# Fitting a nanobody to the ribonuclease P protein

How does a binder cover exposed hydrophobic side chains while satisfying the polar groups around them? The ribonuclease P protein component from Bacteroidota poses this problem at a site where phenylalanines and isoleucines lie between a helix and a loop rich in positive charge.

Target sequence: MQKAERLSSKKEIALLFKAGQNFFIAPLQVIYLHNQNLSENLLQAAFTVSKRKMPLAVNRNRIKRLMREAYRLNNSELKALLLEKKIPLSVVFIYTGNNLTTFNEIENKFKLVLKRLHATFSSDK

Starting nanobody: QVQLVESGGALVQPGGSLRLSCAASGFTIRGNLSRWYRQAPGKEREWVAGMAADGDFTSYEDSVKGRFTISRDDARNTVYLQMNSLKPEDTAVYYCNVWRGRDYWGQGTQVTVSS

Predicted complex (target, then binder):
């Protein structure tokens, strides 16, 4: 995942909590914002795992790697849509599961989540 | 019917502490982005703090960071705002908020910081 596609600024993450919308497709919570402060990037993403539900760091890091890979492999239609419509989007993906999962399971959930984001921004308003 | 009810607002001296509660009914607060806002007289409502669905991922407005803590009790279906080191500029009506396809707001609770 390219550096420009990483959402890492505390200020930008605060803006997601301040003004973002959200939905939940278990085990993923998605918080997103059409972020006018992004100057050139059209999609920036962050990935986090609940410490309460997954207390061991090695397991959290494994889940984060699976999420980043699932996102990277499945985000092309959303990226193309956001580029076409000139919509700068910030997103945080939060894994809320208690257990490790397989790549296939997390990828299937990422396909659903990314399709829902695509549908959200496809309805031209 | 989705409902949010804030409580715990009071008059406190500068430097004091106060804990606000936001009791939710009609839905489970866990699984939702929970937020606190405040509105001082003659000013626009401003965001104070937010907490992701399972209580770990939080964010704060700069002026309250280090002094305020958002938390949740899932068994009581309640979100809290712990406010420490209170200043006169914290005087406001405090509202809790949840997004569930639209914004839901409570009625607010008054916090006054004054000698």
């Amino acid at each position: 995942m390219q550096k420009a596609e990483r959402l890492s600024s505390k200020k930008e993450i605060a803006l997601l909590f301040k003004a973002g919308q959200n939905f939940f497709i278990a085990p993923l919570q998605v918080i997103y914002l059409h972020n006018q402060n992004l100057s050139e990037n059209l999609l920036q993403a962050a990935f986090t795992v609940s410490k309460r539900k997954m207390p061991l760091a090695v397991n959290r890091n494994r889940i984060k790697r699976l999420m980043r890979e699932a996102y990277r492999l499945n985000n092309s239609e959303l990226k193309a849509l956001l580029l076409e419509k000139k919509i700068p989007l910030s997103v945080v993906f939060i894994y809320t599961g208690n257990n490790l999962t397989t790549f296939n399971e997390i990828e299937n959930k990422f396909k659903l989540v990314l399709k829902r984001l695509h549908a959200t921004f496809s309805s031209d308003k | 019917q989705v409902q949010l009810v804030e409580s715990g607002g009071a008059l406190v001296q500068p430097g004091g502490s106060l804990r606000l509660s936001c009791a939710a009914s009609g839905f489970t607060i866990r699984g939702n982005l929970s937020r606190w806002y405040r509105q001082a007289p003659g000013k626009e409502r401003e965001w104070v703090a937010g907490m992701a669905a399972d209580g770990d991922f939080t964010s704060y407005e700069d002026s309250v960071k280090g002094r305020f803590t958002i938390s949740r009790d899932d068994a009581r279906n309640t979100v809290y705002l712990q406010m420490n080191s209170l200043k006169p500029e914290d005087t406001a009506v405090y509202y809790c908020n949840v997004w569930r396809g639209r914004d839901y707001w409570g009625q607010g609770t008054q916090v006054t910081v004054s000698s």

All structures and binding outcomes here are computed, and none has been measured. Residues are numbered sequentially along each chain, not by an antibody scheme. Every substitution is made in the binder and judged against the running best, initially the starting nanobody.

## 1. Asp54Ser

What happens when an acidic side chain in CDR2 becomes small and neutral?

Result: Asp54Ser reduces predicted binding. Asp54 rests against target Ser50, whereas Ser54 forms a backbone hydrogen bond to target Arg52. Binder Phe57 also shifts from target Ile13 and Val92 toward Val49 and Ser50, so the cost may lie partly there.

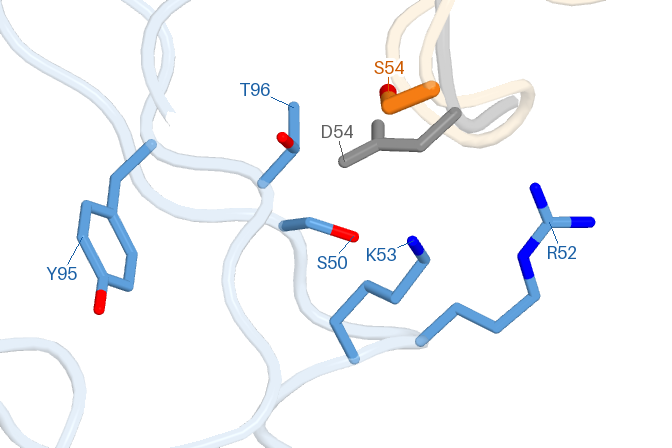
Asp54Ser, with the old side chain gray, the new one orange, and target residues including Ser50, Arg52 and Thr96 blue. Each close-up shows one of several predicted models, with close polar atoms joined by dashes; the discussion ignores those that don't recur across predictions.

## 2. Asp56Asn

Can an amide stand in for a similarly shaped carboxylate in CDR2?

Result: Asp56Asn is strongly disfavored by the calculation. Asp56 hydrogen-bonds to target Ser50 and the backbone of Lys51 and Arg52, while the variant cannot be placed reliably. A charged acceptor probably suits this basic loop better than a neutral amide.

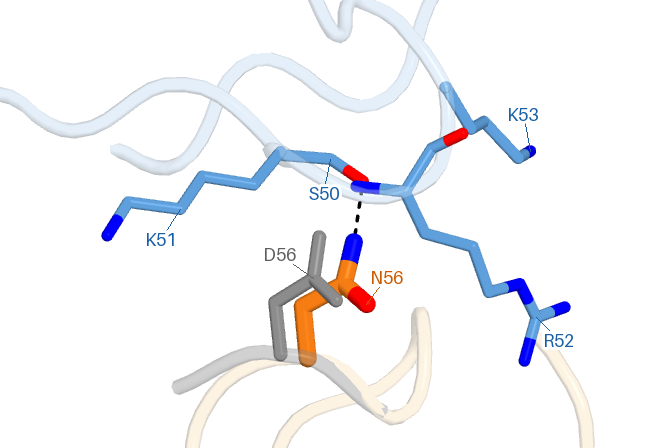
Asp56Asn beside target Ser50, Lys51, Arg52 and Lys53.

## 3. Leu33Ile

Does it matter where a hydrophobic side chain in CDR1 branches?

Result: Leu33Ile ranks far lower. Leu33 lies against target Phe17 and Ile31, and with isoleucine no convincing complex emerges. Since the two are isomers, shape is the likely issue.

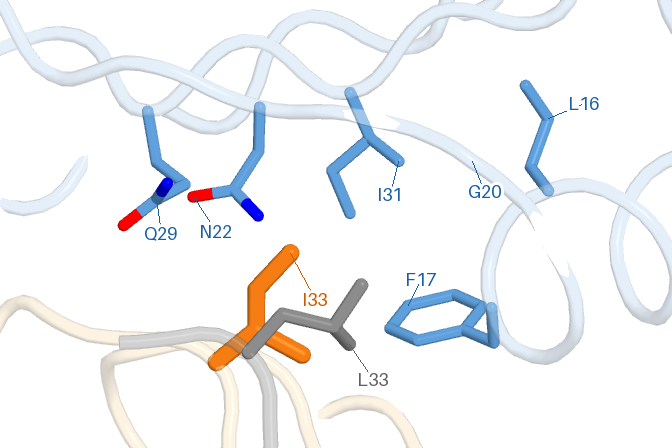
Leu33Ile with target Phe17, Asn22 and Ile31.

## 4. Arg35Ile

Could a hydrophobic residue serve in place of this CDR1 arginine?

Result: Predicted binding is greatly reduced by Arg35Ile. Arg35 hydrogen-bonds to the backbone of target Phe17, Lys18 and Gly20, where the helix ends. Isoleucine's side chain has no donors, which may explain why the variant's pose is uncertain.

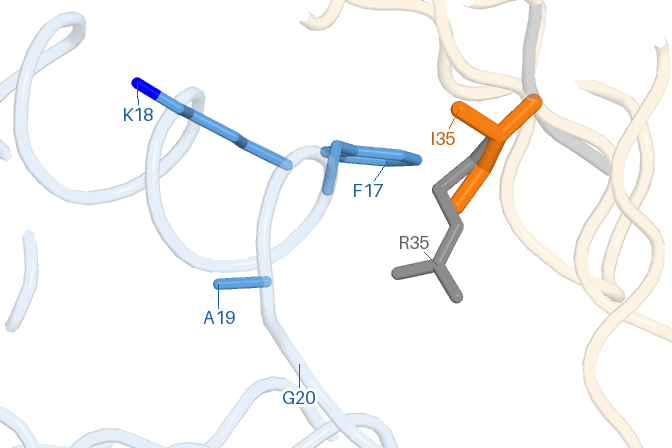
Arg35Ile laid onto the earlier design's pose, beside target Phe17 through Gly20.

## 5. Asp56Thr

How does a hydroxyl group fare against the target's basic loop?

Result: Asp56Thr ranks lower. Thr56 still touches target Arg52 but loses aspartate's hydrogen bonds to the loop, and binder Phe57 parts from target Val92. As with asparagine, the missing carboxylate is a plausible cause.

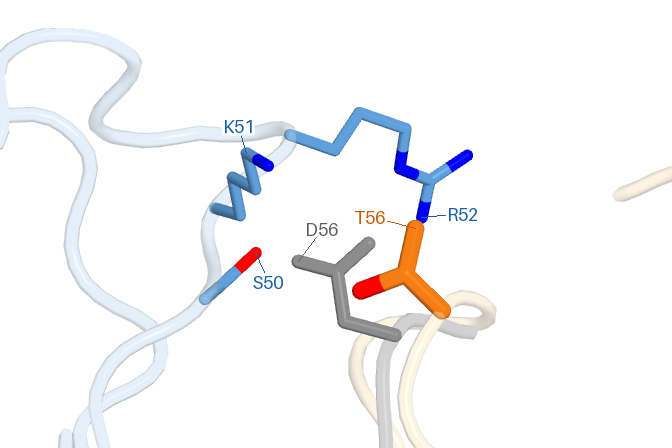
Asp56Thr near target Ser50, Lys51 and Arg52.

## 6. Arg35Asp

With target Lys18 nearby, what does reversing the charge at binder position 35 do?

Result: Arg35Asp is predicted to be severely damaging. No dependable binding mode remains. Arginine's likely partners are backbone carbonyls, to which aspartate, like isoleucine, offers no side-chain donor.

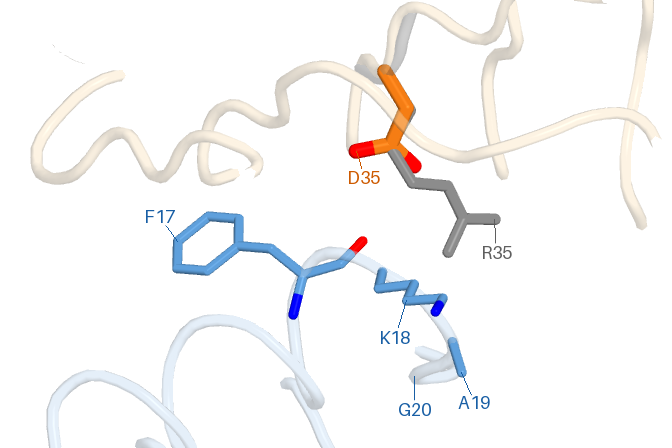
Arg35Asp overlaid on the earlier design's pose, with target Phe17, Lys18, Ala19 and Gly20.

## 7. Ala52His

What if a methyl group in CDR2 grows into an aromatic side chain?

Result: The calculation strongly disfavors Ala52His. Ala52 sits against target Phe17, and the histidine variant has no well-defined pose. The ring may be too large for the space.

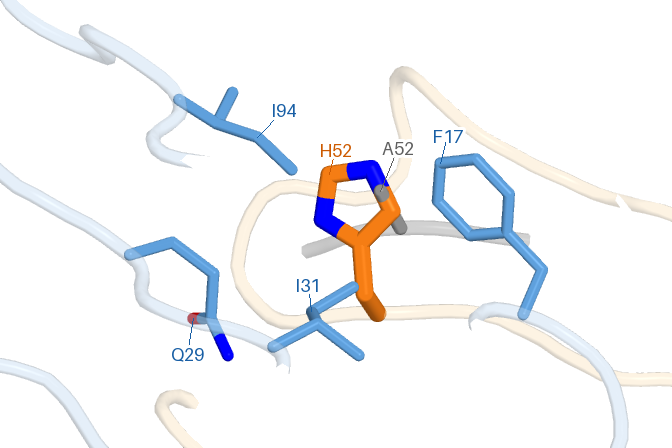
Ala52His among target Phe17, Gln29, Ile31 and Ile94.

## 8. Phe57Ile

And if an aromatic side chain in CDR2 becomes smaller and aliphatic?

Result: Phe57Ile improves predicted binding and gives a new running best. Phe57 touches target Ile13, Phe17, Thr48, Val92 and Ile94, while Ile57 retains only Phe17. These contacts do not explain the gain, though a smaller residue might let the loop settle more comfortably.

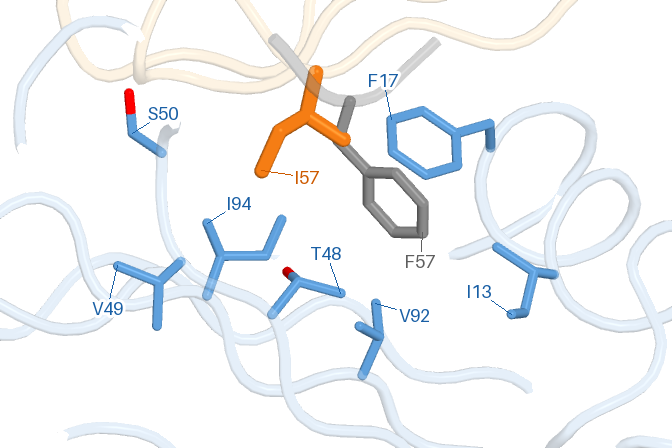
Phe57Ile with target Ile13, Phe17, Thr48, Val92 and Ile94.

## 9. Asp54Ser

With Ile57 in the binder, how does serine at position 54 fare?

Result: Asp54Ser now ranks far higher and is carried forward. In this background Asp54 hydrogen-bonds to target Ser50 and lies against Ser50 and Thr96. Ser54 keeps only the bond from its own backbone to target Arg52, and binder Ala53 loses its packing against target Gln29.

Lost contacts hardly account for the improvement. The contrast with the first variant suggests that the two CDR2 positions are coupled: serine's effect depends on what occupies position 57.

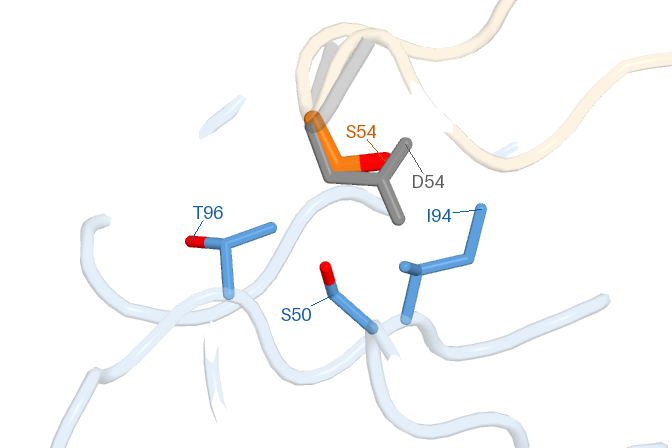
Asp54Ser beside target Ser50, Ile94 and Thr96.

## 10. Asn32Arg

What does a longer, charged side chain do at the fringe of the CDR1 contact?

Result: Asn32Arg is disfavored by the calculation. Asn32 grazes target Asn22 and Gln29, and Arg32 merely brushes Gln29. Adding positive charge near a basic protein without gaining a partner may be the cost.

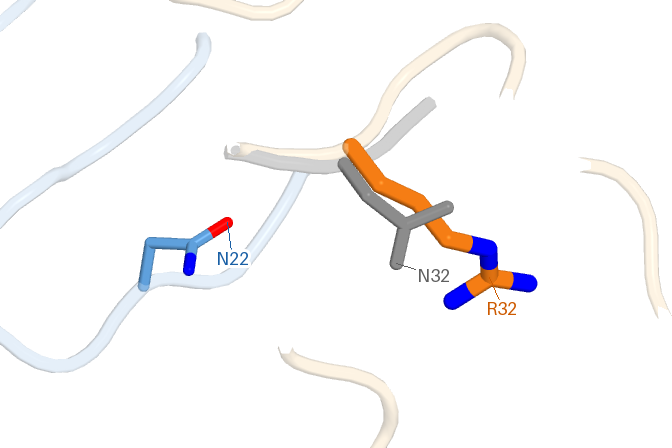
Asn32Arg near target Asn22.

## 11. Ser54Ile

How does hydrophobic bulk compare with serine at position 54?

Result: Predicted binding is reduced with Ser54Ile. Ile54 meets target Ser50, Lys53 and Thr96, while binder Arg35 and Ile57 gain packing against target Lys18 and Ile94, respectively. The backbone hydrogen bond to target Arg52 disappears, however, and a greasy side chain may suit these polar neighbors poorly.

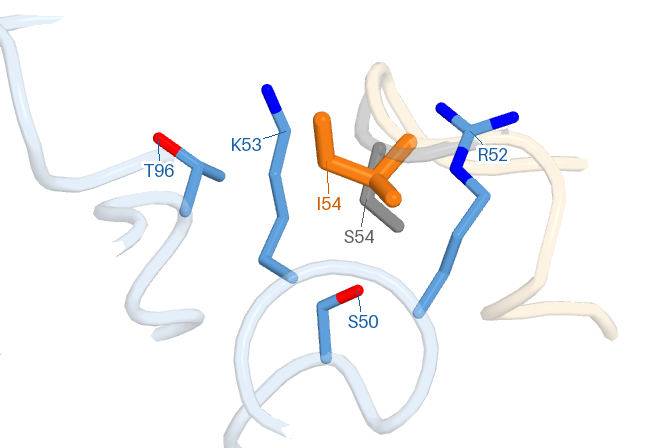
Ser54Ile with target Ser50, Arg52, Lys53 and Thr96.

## 12. Gly50Lys

What follows when a CDR2 glycine acquires a long side chain?

Result: Gly50Lys ranks far lower. Gly50 makes only glancing contact with target Phe17, yet the variant finds no credible placement. Lysine probably crowds the target helix, and its charge may add repulsion.

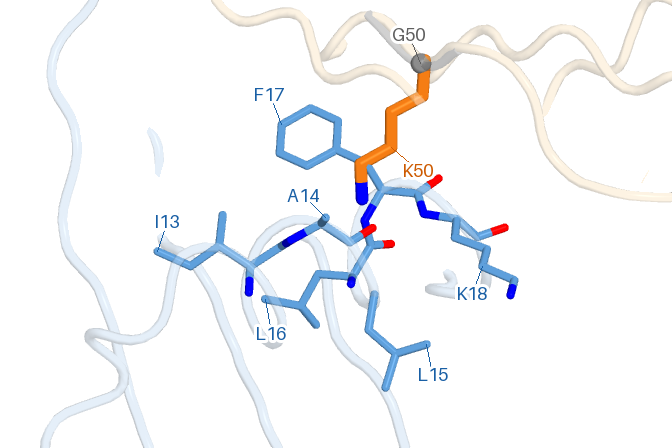
Gly50Lys laid onto the earlier design's pose, beside target Ile13 through Lys18.

## 13. Gly31Asn

Does a glycine in CDR1 respond the same way to gaining a side chain?

Result: Gly31Asn is predicted to be advantageous and joins the running best. Gly31 scarcely reaches target Phe24, whereas Asn31 packs against it, as binder Ala53 now does too. Better coverage of this ring plausibly supplies the gain.

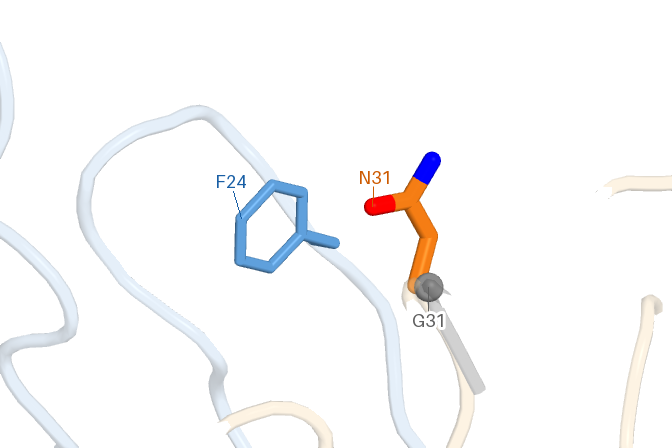
Gly31Asn beside target Phe24.

## 14. Ala52Leu

Would a larger, purely hydrophobic residue suit position 52?

Result: Ala52Leu sharply reduces predicted binding. Alanine's contact with target Phe17 gives way to an unreliable model of the complex. Leucine and histidine differ in chemistry but fare alike, pointing to size as the limit.

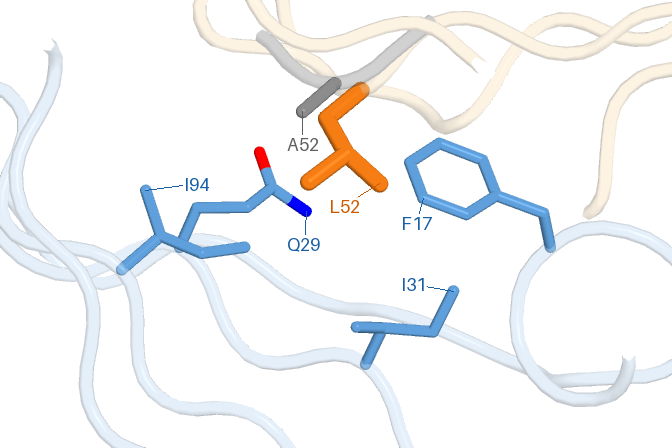
Ala52Leu among target Phe17, Gln29, Ile31 and Ile94.

## 15. Asn31Pro

What does a rigid ring do at position 31?

Result: Asn31Pro leaves predicted binding essentially unchanged, so Asn31 stays. Proline preserves the packing against target Phe24 and adds a backbone hydrogen bond to target Gln29. Covering the ring seems to matter more than having an amide.

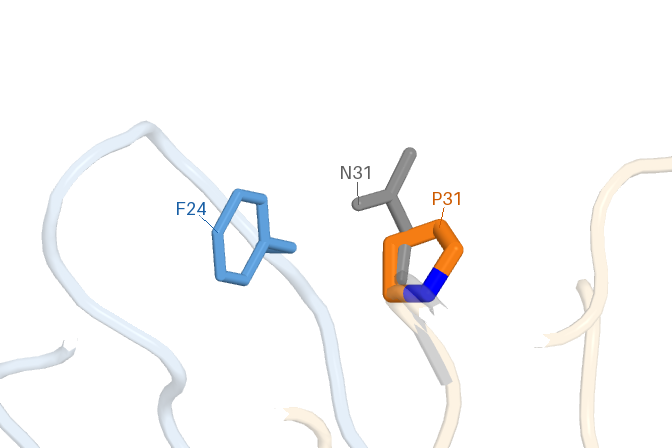
Asn31Pro next to target Phe24.

## 16. Leu33Pro

And what does proline do two residues along CDR1?

Result: Leu33Pro is heavily disfavored by the calculation. In the running best, Leu33 contacts target Phe17, Asn22 and Ile31, and its backbone hydrogen-bonds to Asn22. The variant cannot be positioned with confidence, perhaps because proline lacks both leucine's shape and a backbone NH.

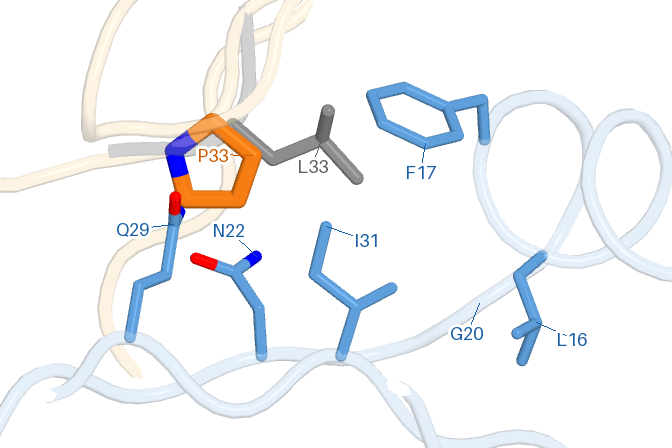
Leu33Pro overlaid on the earlier design's pose, with target Phe17, Asn22 and Ile31.

## 17. Ser59Phe

What comes of a large aromatic residue where CDR2 faces the target helix?

Result: Ser59Phe is predicted to be tolerated, ranking about the same, and Ser59 is retained. Serine touches target Phe17, while phenylalanine also reaches Ile13 and Ala14. There appears to be room here, but filling it brings no clear benefit.

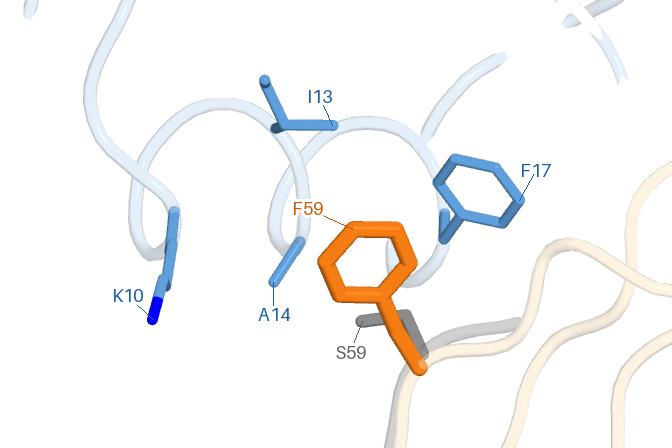
Ser59Phe with target Lys10, Ile13, Ala14 and Phe17.

## What does this target want from a binder?

The best design overall carries Gly31Asn, Asp54Ser and Phe57Ile, and its predicted binding is greatly improved over the start.

Final sequence: QVQLVESGGALVQPGGSLRLSCAASGFTIRNNLSRWYRQAPGKEREWVAGMAASGDITSYEDSVKGRFTISRDDARNTVYLQMNSLKPEDTAVYYCNVWRGRDYWGQGTQVTVSS

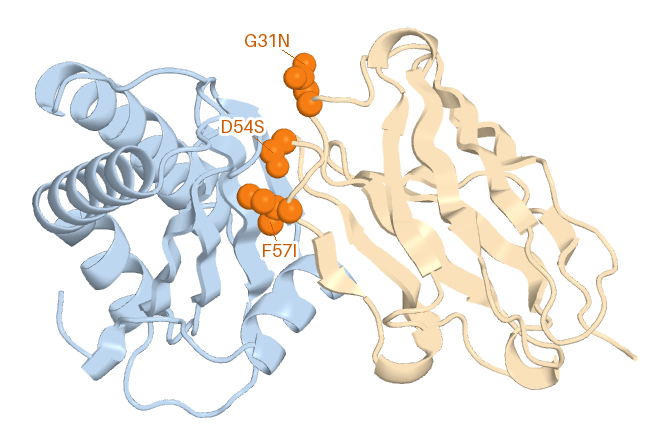
The whole final complex, with the target pale blue, the binder pale orange, and side chains that differ from the start as orange spheres.

The predictions favor a close fit around target Phe17, with leucine at binder position 33, alanine at 52, glycine at 50 and isoleucine over phenylalanine at 57. They also favor polar anchors: binder Arg35 donating hydrogen bonds to the end of the target helix, and binder Asp56 accepting them from the basic loop. Binder Tyr37, Trp47, Ala53 and Trp99 contact the target too, but their importance is untested.

At binder position 31, the calculation favors a residue that covers target Phe24, with asparagine and proline about equal. At 54 it prefers serine, provided Ile57 is present, while 59 accepts serine or phenylalanine.

The predictions argue against adding bulk at binder positions 50 or 52, reshaping Leu33, replacing either polar anchor, or placing arginine at 32 or isoleucine at 54. More contact does not reliably rank higher, and a disfavored substitution can deserve another look once a neighbor has changed.